Researcher: The target is 4-hydroxy-4-methyl-2-oxoglutarate aldolase from Gammaproteobacteria, and the binder is a 65-residue minibinder.

Target: MTLHQLESTTSHLHLPAAATADICDANPAARVLLSWFRSFGGKSRCAGPVEIVSTLDDNSLVKAVLQEPGAGRVLLIDNQGSCTCAMLGGGLAQLAVDNGWAGVVVNGAVRDSAELKETPLAVFALATSPRRSINRSIGKRGLPVRVGSERITQDDFLVADADGVVVLASRAVMGELK

Starting design: MSKEDKEYLKGFTKEEAEGNLEFHKERLKYLKENPDDDDYGNDPEGNIELLEKQIKRFEEFLKEQ

Backbone model:
């Protein structure tokens, strides 16, 4: 059985449970996001299809997207590396839990770090900032982004753990299901 | 376009570049029109610089389409 030939679930690697190091060993095509993400959430790992929000210091769309059923997706918030304000805090992290999101990865900063640690969600970000973002509904969802020198699209599957953030095309993860 | 810009835009469609251009222009307009917003402590000068770089990059890509 190969990575492209799936049974009722995932391949024999079983990407939803695999460590990022093992994914990289088995998958030369895996893209490692080269930004230094730190874990802030109460869970140290997530895996899921990517949902992308692009913005600059405005988390209005982040809130709107997290209000949707997460269905096991990982939200990638591309704040273009700006850490001048927080894109997510304790309230939005709890919203993500309540709605079934697998995790949140922030190319930017978060806040409420003590509360995040107690929240059963994987939260990865570059840093903290105690300042809130603006809320003027400026941003886009679903557009490709470049994070950690890697291009990421809505067709990607993301795994994050203590060793880093890795993406693969969802088609490769699901094998021949296409 | 520069080598850096070509690498950044690799794989974008025209529609994706148009979407990016739209939101970057909207954000830049907001920053310039609202200098007294309580977003003090964020880096508005650095954000303007980033937004102008991104806008130029997407505009040049679209001219090549």
């Amino acid at each position: 059985m190969t990575l492209h030939q799936l049974e009722s679930t995932t391949s024999h690697l079983h990407l939803p449970a695999a460590a990022t190091a093992d994914i990289c060993d088995a998958n030369p095509a895996a893209r490692v996001l080269l930004s230094w993400f730190r874990s802030f959430g109460g869970k140290s790992r997530c895996a899921g299809p990517v949902e992308i929000v692009s913005t600059l210091d405005d988390n209005s769309l982040v809130k709107a997207v997290l209000q949707e059923p997460g269905a096991g997706r990982v939200l990638l918030i591309d704040n273009q590396g700006s850490c001048t304000c927080a894109m997510l805090g304790g309230g939005l992290a709890q919203l993500a839990v309540d709605n079934g999101w697998a995790g949140v990865v922030v190319n930017g900063a978060v806040r409420d770090s003590a509360e995040l640690k107690e929240t059963p969600l994987a939260v990865f970000a570059l840093a903290t900032s105690p300042r809130r973002s603006i809320n003027r509904s400026i941003g886009k969802r679903g557009l490709p982004v470049r994070v950690g020198s890697e291009r990421i699209t809505q067709d990607d599957f993301l795994v994050a753990d203590a060793d880093g953030v890795v993406v693969l095309a969802s088609r490769a993860v699901m094998g021949e299901l296409k | 376009m520069s080598k850096e810009d070509k690498e950044y835009l690799k794989g974008f469609t025209k529609e994706e570049a148009e979407g990016n251009l739209e939101f970057h222009k909207e954000r830049l307009k907001y920053l310039k029109e609202n200098p007294d917003d309580d977003d003090y402590g964020n880096d508005p000068e650095g954000n303007i610089e980033l937004l102008e770089k991104q806008i130029k990059r997407f505009e040049e890509f679209l001219k090549e389409q």

How does it sit?

Modeller: All structures and effects on binding here are computed estimates, not measurements. The binder has three helices. The first and its following loop meet the target's Pro144, Arg146 and Arg151. The second lies along the target loop from Ile134 to Lys140, while the third covers target Leu56, Asp57 and Gln80. Each trial mutates the template, the best design so far, which is initially this one.

Researcher: Trial 1 is F12D, D37Q and G41D. Phe12 rests on target Pro144, Asp37 pairs with target Arg136, and Gly41 grazes target Thr84 and Arg131. Which way does affinity shift?

Modeller: Downward, by prediction, so the template stays. The binder settles differently, with Asp12 forming a salt bridge to target Lys140, Gln37 grazing target Lys63 and Asp41 against target Asn135. The new charge pair apparently cannot repay the lost ring and the original salt bridge.

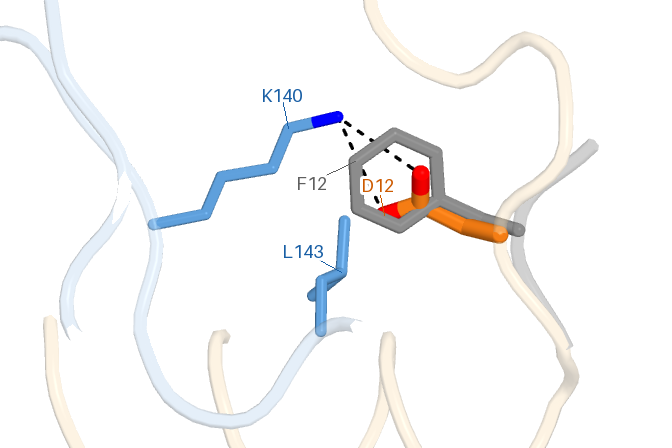
F12D near target Lys140 and Leu143, with the old binder laid onto the new pose, old side chain gray, new orange and target residues blue. Here and below, any dashes link polar atoms that lie close in one sampled model; a bond that most other predictions lack is treated as absent in the text.

Researcher: Trial 2 is F12Y, E16A and F23M. Phe12 and Glu16 touch target Pro144, Glu16 pairs with target Arg151, and Phe23 covers target Ser54, Thr55, Gly139 and Lys140. Do these impair binding?

Modeller: Yes, predicted binding is severely impaired, and no reliable pose emerges. Alanine cannot make the salt bridge, and flexible methionine lacks the ring's flat face; either could matter.

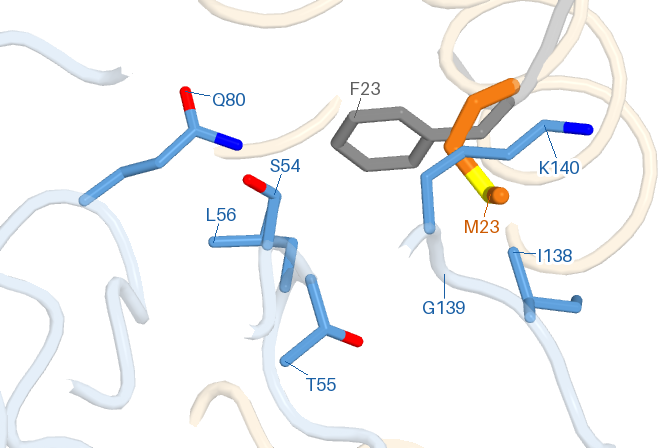
F23M laid onto the earlier pose, near target Ser54, Thr55, Gly139 and Lys140.

Researcher: Trial 3 is F23L, E26D and D38E. Phe23 covers that same patch, Glu26 leans on target Ile138, and Asp38 has no lasting partner. What happens to the strength of the complex?

Modeller: It is predicted to weaken greatly, with the binder's placement uncertain. The acid swaps preserve charge but alter reach, and leucine may cover the patch less well than phenylalanine.

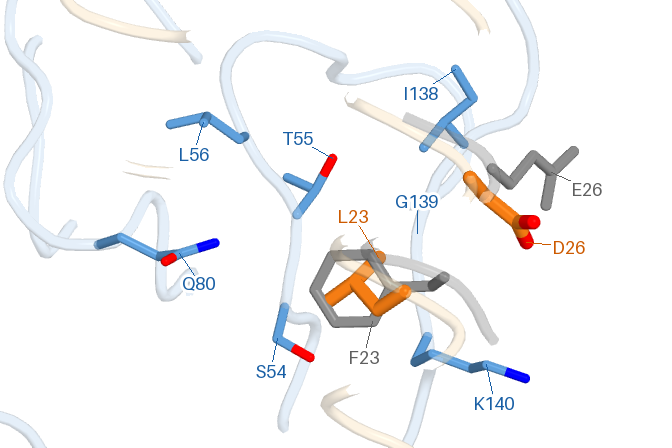
F23L and E26D near target Ser54, Ile138, Gly139 and Lys140.

Researcher: Trial 4 is Y8H, E22P and F23Y. Tyr8 lies against target Arg146 and hydrogen-bonds to it through the backbone, Glu22 pairs with target Lys140, and Phe23 sits alongside. Tell me what this does to affinity.

Modeller: It lowers expected affinity sharply and leaves no dependable pose. Proline probably disrupts helix 2 besides removing a salt bridge, so the tyrosine's extra hydroxyl cannot be judged separately.

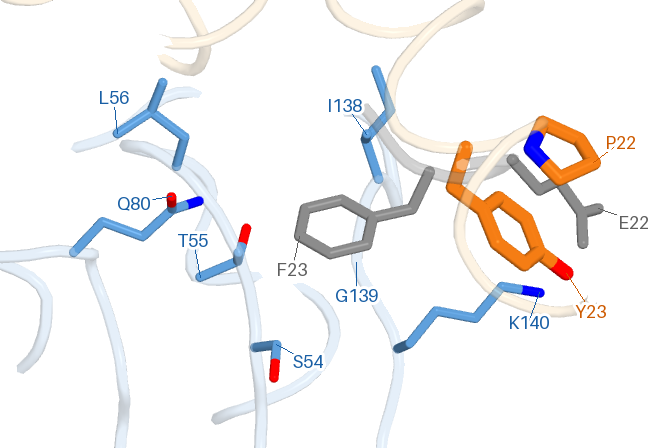
F23Y and E22P laid onto the earlier pose, near target Ser54, Gly139 and Lys140.

Researcher: Trial 5 is G11W, N47Q and L50Q. Gly11's backbone bonds to target Arg151. Asn47 and Leu50 both touch target Leu56, with Asn47 bonding to target Asp57 and Leu50 meeting target Gln80. Would these compromise the hold?

Modeller: Yes, badly in the prediction, which finds no convincing arrangement. Tryptophan may distort a loop that relies on glycine's flexibility, and the longer amide at 47 may overshoot its partner.

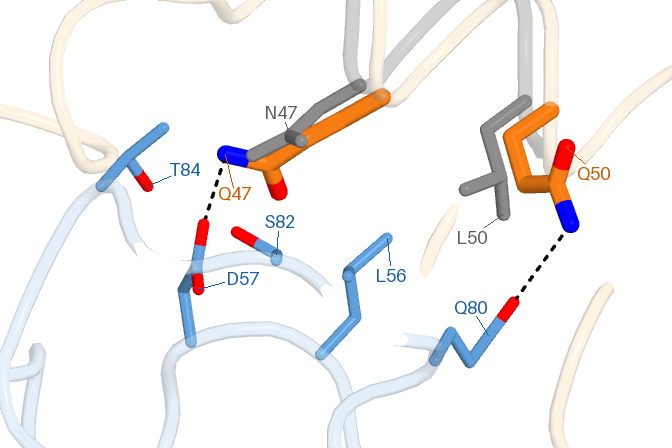
N47Q and L50Q near target Leu56, Asp57 and Gln80.

Researcher: Trial 6 is Y8D, R27S and N47Y. Tyr8 contacts target Arg146, Arg27 touches target Ile138 and Leu56 and bonds to the latter's backbone, and Asn47 bonds to target Asp57. Is this a gain-of-binding variant?

Modeller: No, it is computed to lose heavily, without a trustworthy pose. Aspartate and serine offer little packing surface, while tyrosine may be too large for the asparagine's place.

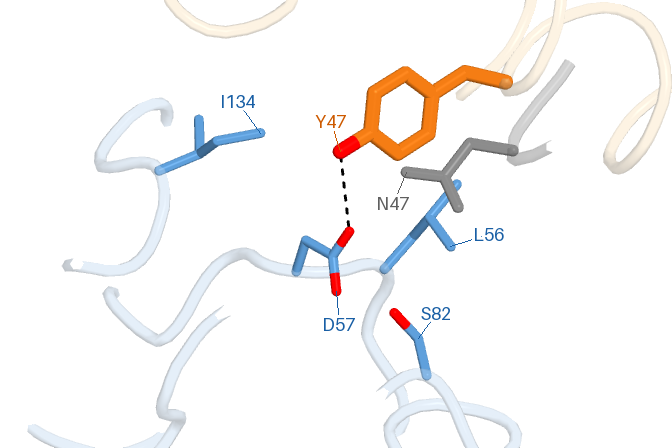
N47Y near target Leu56, Asp57, Ser82 and Ile134.

Researcher: Trial 7 is Y8E, F12Y and N42D. The old residues lie against target Arg146, Pro144 and Cys85, respectively. Where does affinity move?

Modeller: Steeply downward in the prediction, and the docking is unresolved. An acid near an arginine looks attractive, but the ring at 8 may supply packing that charge cannot replace. The starting design remains the template.

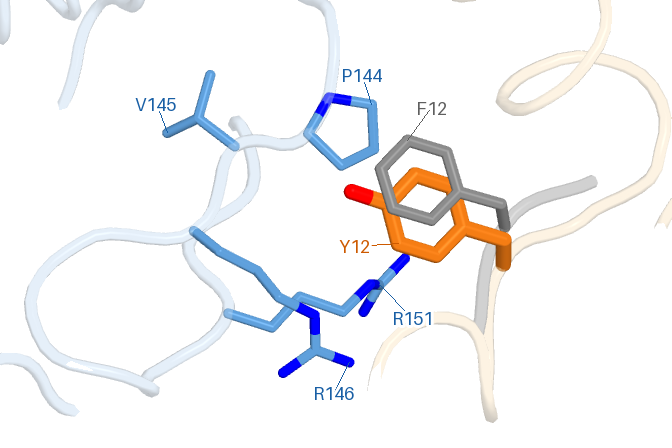
F12Y near target Pro144, Val145, Arg146 and Arg151.

Researcher: Trial 8 is K25R, R27V and L50H. Lys25 has no lasting partner, Arg27 contacts target Leu56 and Ile138, and Leu50 touches target Leu56 and Gln80. Is binding impaired?

Modeller: No, predicted binding improves greatly, and this becomes the template. Val27 keeps only the Ile138 contact, while His50 keeps both of leucine's and adds a hydrogen bond to Gln80. Arg25 stays unengaged. Binder Phe23 gains target Leu143, although Glu22 loses target Lys140 and Tyr30 loses target Ile134. Plausibly, compact valine suits the nonpolar Ile138 and histidine suits a spot that is partly greasy and partly polar, but neither is tested alone.

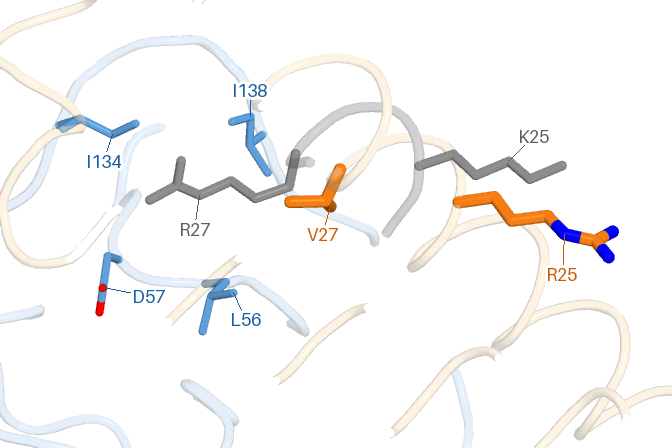
R27V and K25R with target Leu56, Asp57, Ile134 and Ile138.

Researcher: Trial 9 is E16K, D37E and Y40W. Glu16 and Asp37 form salt bridges with target Arg151 and Arg136, and Tyr40 now rests on target Ile134. How does the complex fare?

Modeller: It is modelled as far weaker, with no clear pose. Lysine puts a positive charge beside Arg151, probably turning attraction into repulsion, and the two larger side chains may add crowding.

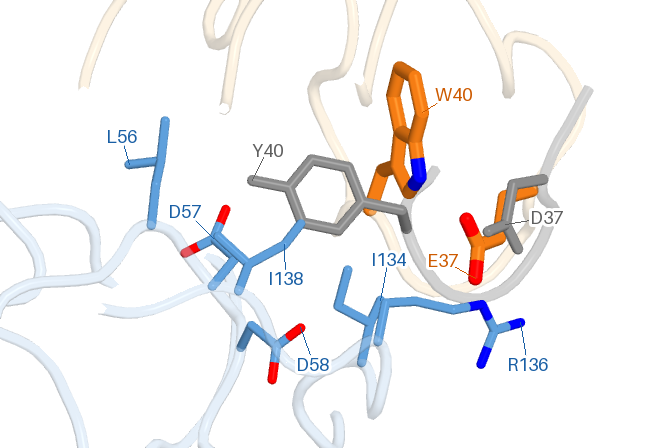
Y40W and D37E laid onto the earlier pose, near target Ile134, Arg136 and Ile138.

Researcher: Trial 10 is L9V, N20I and P35A. Leu9 grazes target Arg146, Asn20 bonds to the backbone of target Pro144, and Pro35 has no steady contact. What does this do to affinity?

Modeller: It raises predicted affinity, and all three mutations join the template. Val9 still grazes Arg146, Ile20 only brushes target Leu143 and Pro144, and Ala35 stays unengaged. Asn20's hydrogen bond is gone, as is the one from binder His24 to target Gln80, so the contacts do not explain the gain.

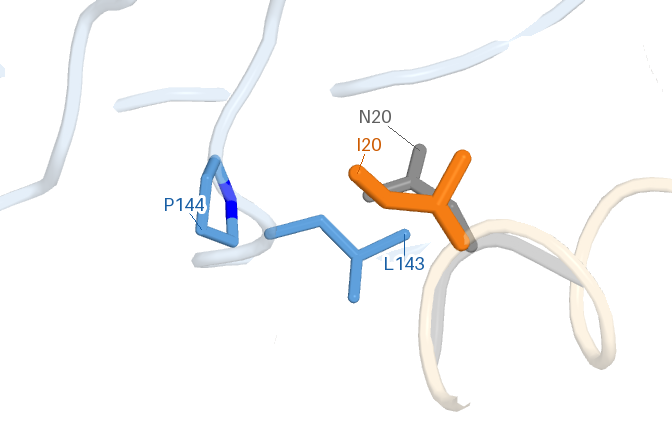
N20I beside target Leu143 and Pro144.

Researcher: Trial 11 is K10Q, V27I and L51H. Lys10's backbone bonds to target Arg146, Val27 touches target Ile138, and Leu51 touches target Leu56. Is the hold likely to suffer?

Modeller: Yes, the modelled hold loosens, so the template stays. Gln10 keeps the backbone bond, Ile27 adds Leu56, and His51 adds a bond to target Gln80. Binder Ile20 and Leu31 also gain packing. However, Asn47 loses its bond to target Asp57, His50 its packing on Gln80, and Phe23 its contact with target Gly139. The new contacts may displace better ones.

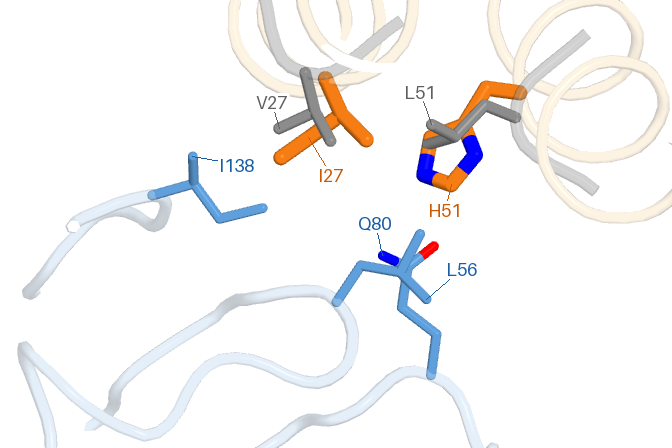
V27I and L51H near target Leu56, Gln80 and Ile138.

Researcher: Trial 12 is E7R, F12L and E16K. Glu7 grazes target Arg146, Phe12 now spans target Pro144, Val145, Arg146 and Arg151, and Glu16 pairs with Arg151. Does this variant gain binding?

Modeller: No, a large loss is predicted, and the binder finds no reliable position. Two acids become bases near target arginines, which probably repel them, and leucine offers less surface than the ring.

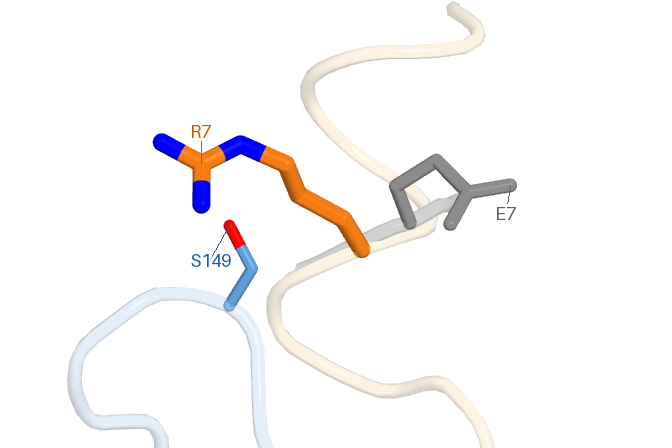
E7R laid onto the earlier pose, near target Ser149.

Researcher: Trial 13 is F12I, D37G and L51M. Phe12 spans that same stretch, Asp37 now only grazes target Arg136, and Leu51 rests on target Leu56. Which direction do you predict?

Modeller: Far downward. Ile12 retains only target Arg151, Gly37 has no steady partner, and Met51 just brushes target Leu56 and Gln80. Binder Glu22 regains target Lys140, but Val27 trades target Ile138 for Leu56, Asn47 loses its bond to target Asp57, and His50 loses packing on Gln80. Being hydrophobic seems insufficient at 12, where the ring's breadth probably matters.

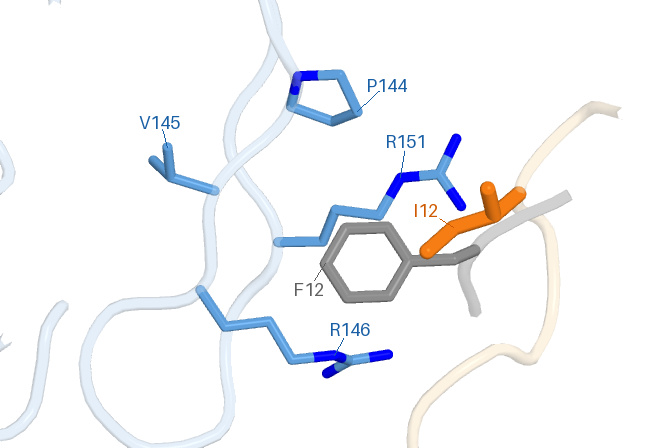
F12I near target Pro144, Val145, Arg146 and Arg151.

Researcher: Trial 14 is H24F, N42H and E49K. His24 grazes target Gln80, Asn42 bonds to target Thr84's backbone and touches target Arg131, and Glu49 has no steady partner. Do these impair binding?

Modeller: No, predicted binding is about the same, and the template stays. Phe24 settles against Gln80, His42 loses the hydrogen bond and only skims its surroundings, and Lys49 stays unengaged. A small gain may offset a small loss, or neither may matter.

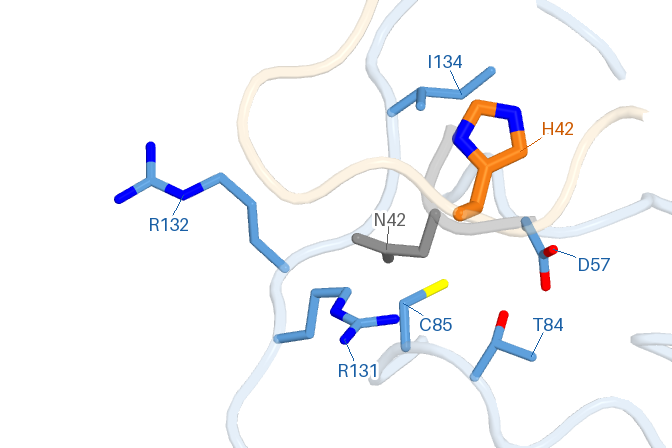
N42H near target Asp57, Thr84, Arg131 and Ile134.

Researcher: Trial 15 is E7L, E16H and V27S. Glu7 grazes target Arg146, Glu16 pairs with target Arg151, and Val27 touches target Ile138. What becomes of the complex's strength?

Modeller: It is expected to fall greatly, with no credible pose. Histidine cannot supply the negative charge for Arg151, and polar serine is probably a poor partner for Ile138.

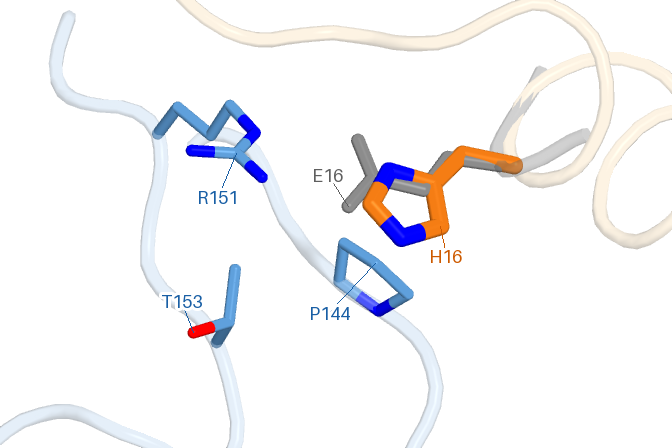
E16H laid onto the earlier pose, near target Pro144, Arg151 and Thr153.

Researcher: Trial 16 is F12L, I20H and N42R. Phe12 spans target Pro144 to Arg146 and Arg151, Ile20 brushes target Leu143 and Pro144, and Asn42 contacts target Thr84 and Arg131. Tell me the effect on affinity.

Modeller: Computed affinity drops sharply. Leu12 keeps only Pro144 and Arg42 merely grazes Arg131, although His20 packs against Leu143 and bonds to Pro144's backbone. The backbone bond to Arg146 passes from binder Tyr8 to Glu7, and Glu22 regains target Lys140, but Phe23 loses Leu143 and Tyr30 loses target Ile138. Reduced aromatic packing is a plausible cause.

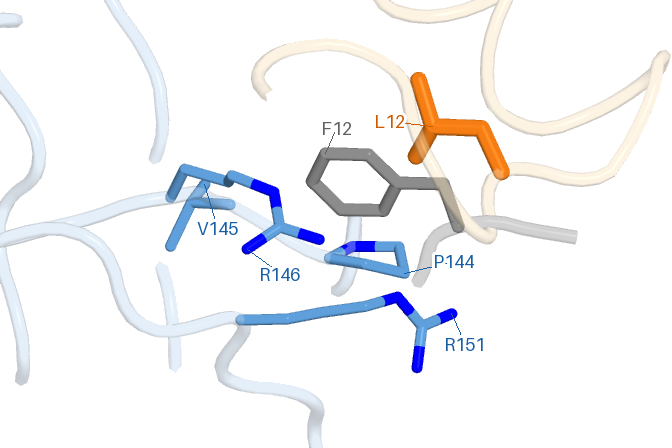
F12L near target Pro144, Val145, Arg146 and Arg151.

Researcher: Trial 17 is E7K, H24F and N42H. Glu7 and His24 graze target Arg146 and Gln80, respectively, and Asn42 contacts target Thr84 and Arg131. Would these compromise the hold?

Modeller: Unlikely; the predicted hold is about the same, and the template stays. Lys7 still grazes Arg146, Phe24 rests on Gln80, and His42 keeps Arg131 without the Thr84 bond. A positive charge at 7 thus seems tolerable, which points toward positions 12 and 16 in trial 12.

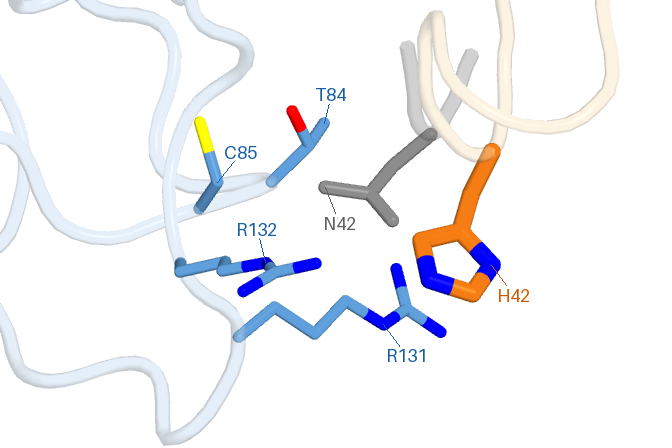
N42H near target Thr84, Cys85, Arg131 and Arg132.

Researcher: Which design is best overall?

Modeller: The one from trial 10, carrying L9V, N20I, K25R, R27V, P35A and L50H. It is predicted to bind far better than the start, with a confidently modelled interface.

Final design: MSKEDKEYVKGFTKEEAEGILEFHREVLKYLKENADDDDYGNDPEGNIEHLEKQIKRFEEFLKEQ

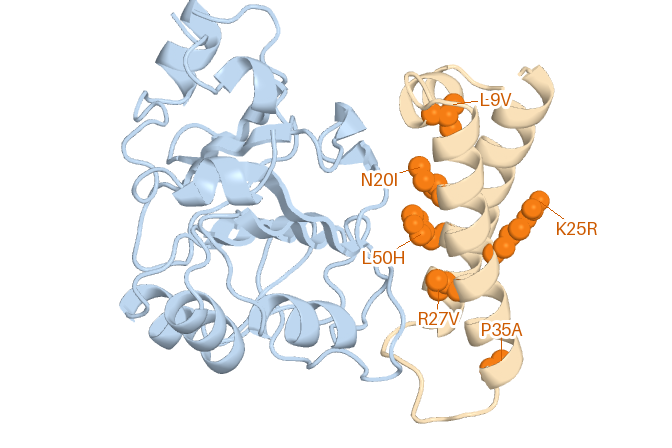
The final complex, with the target pale blue, the binder pale orange and side chains that differ from the start as orange spheres.

Researcher: What does this target want from a binder?

Modeller: Mutations always come in groups here, so individual roles are inferred. Around target Pro144 to Arg151, the predictions favor the binder's Tyr8 and Phe12 rings, backbone hydrogen bonds from positions 8, 10 and 11, and an acid at 16 facing Arg151. In the middle, they favor Phe23 over target Ser54, Gly139, Lys140 and Leu143, with compact, nonpolar Val27 and aromatic Tyr30 and Tyr40 around target Ile138. Against target Leu56, they favor Leu51 plus side chains that both pack and hydrogen-bond: Asn47 to target Asp57 and His50 to target Gln80.

Binder positions 7, 24, 42 and 49 appear to accept some variation, and Glu22's salt bridge seems dispensable. The predictions argue against replacing either phenylalanine, even conservatively, removing the acid at 16, putting serine at 27 or proline within helix 2, and adding contacts at the expense of those made by Asn47 and His50.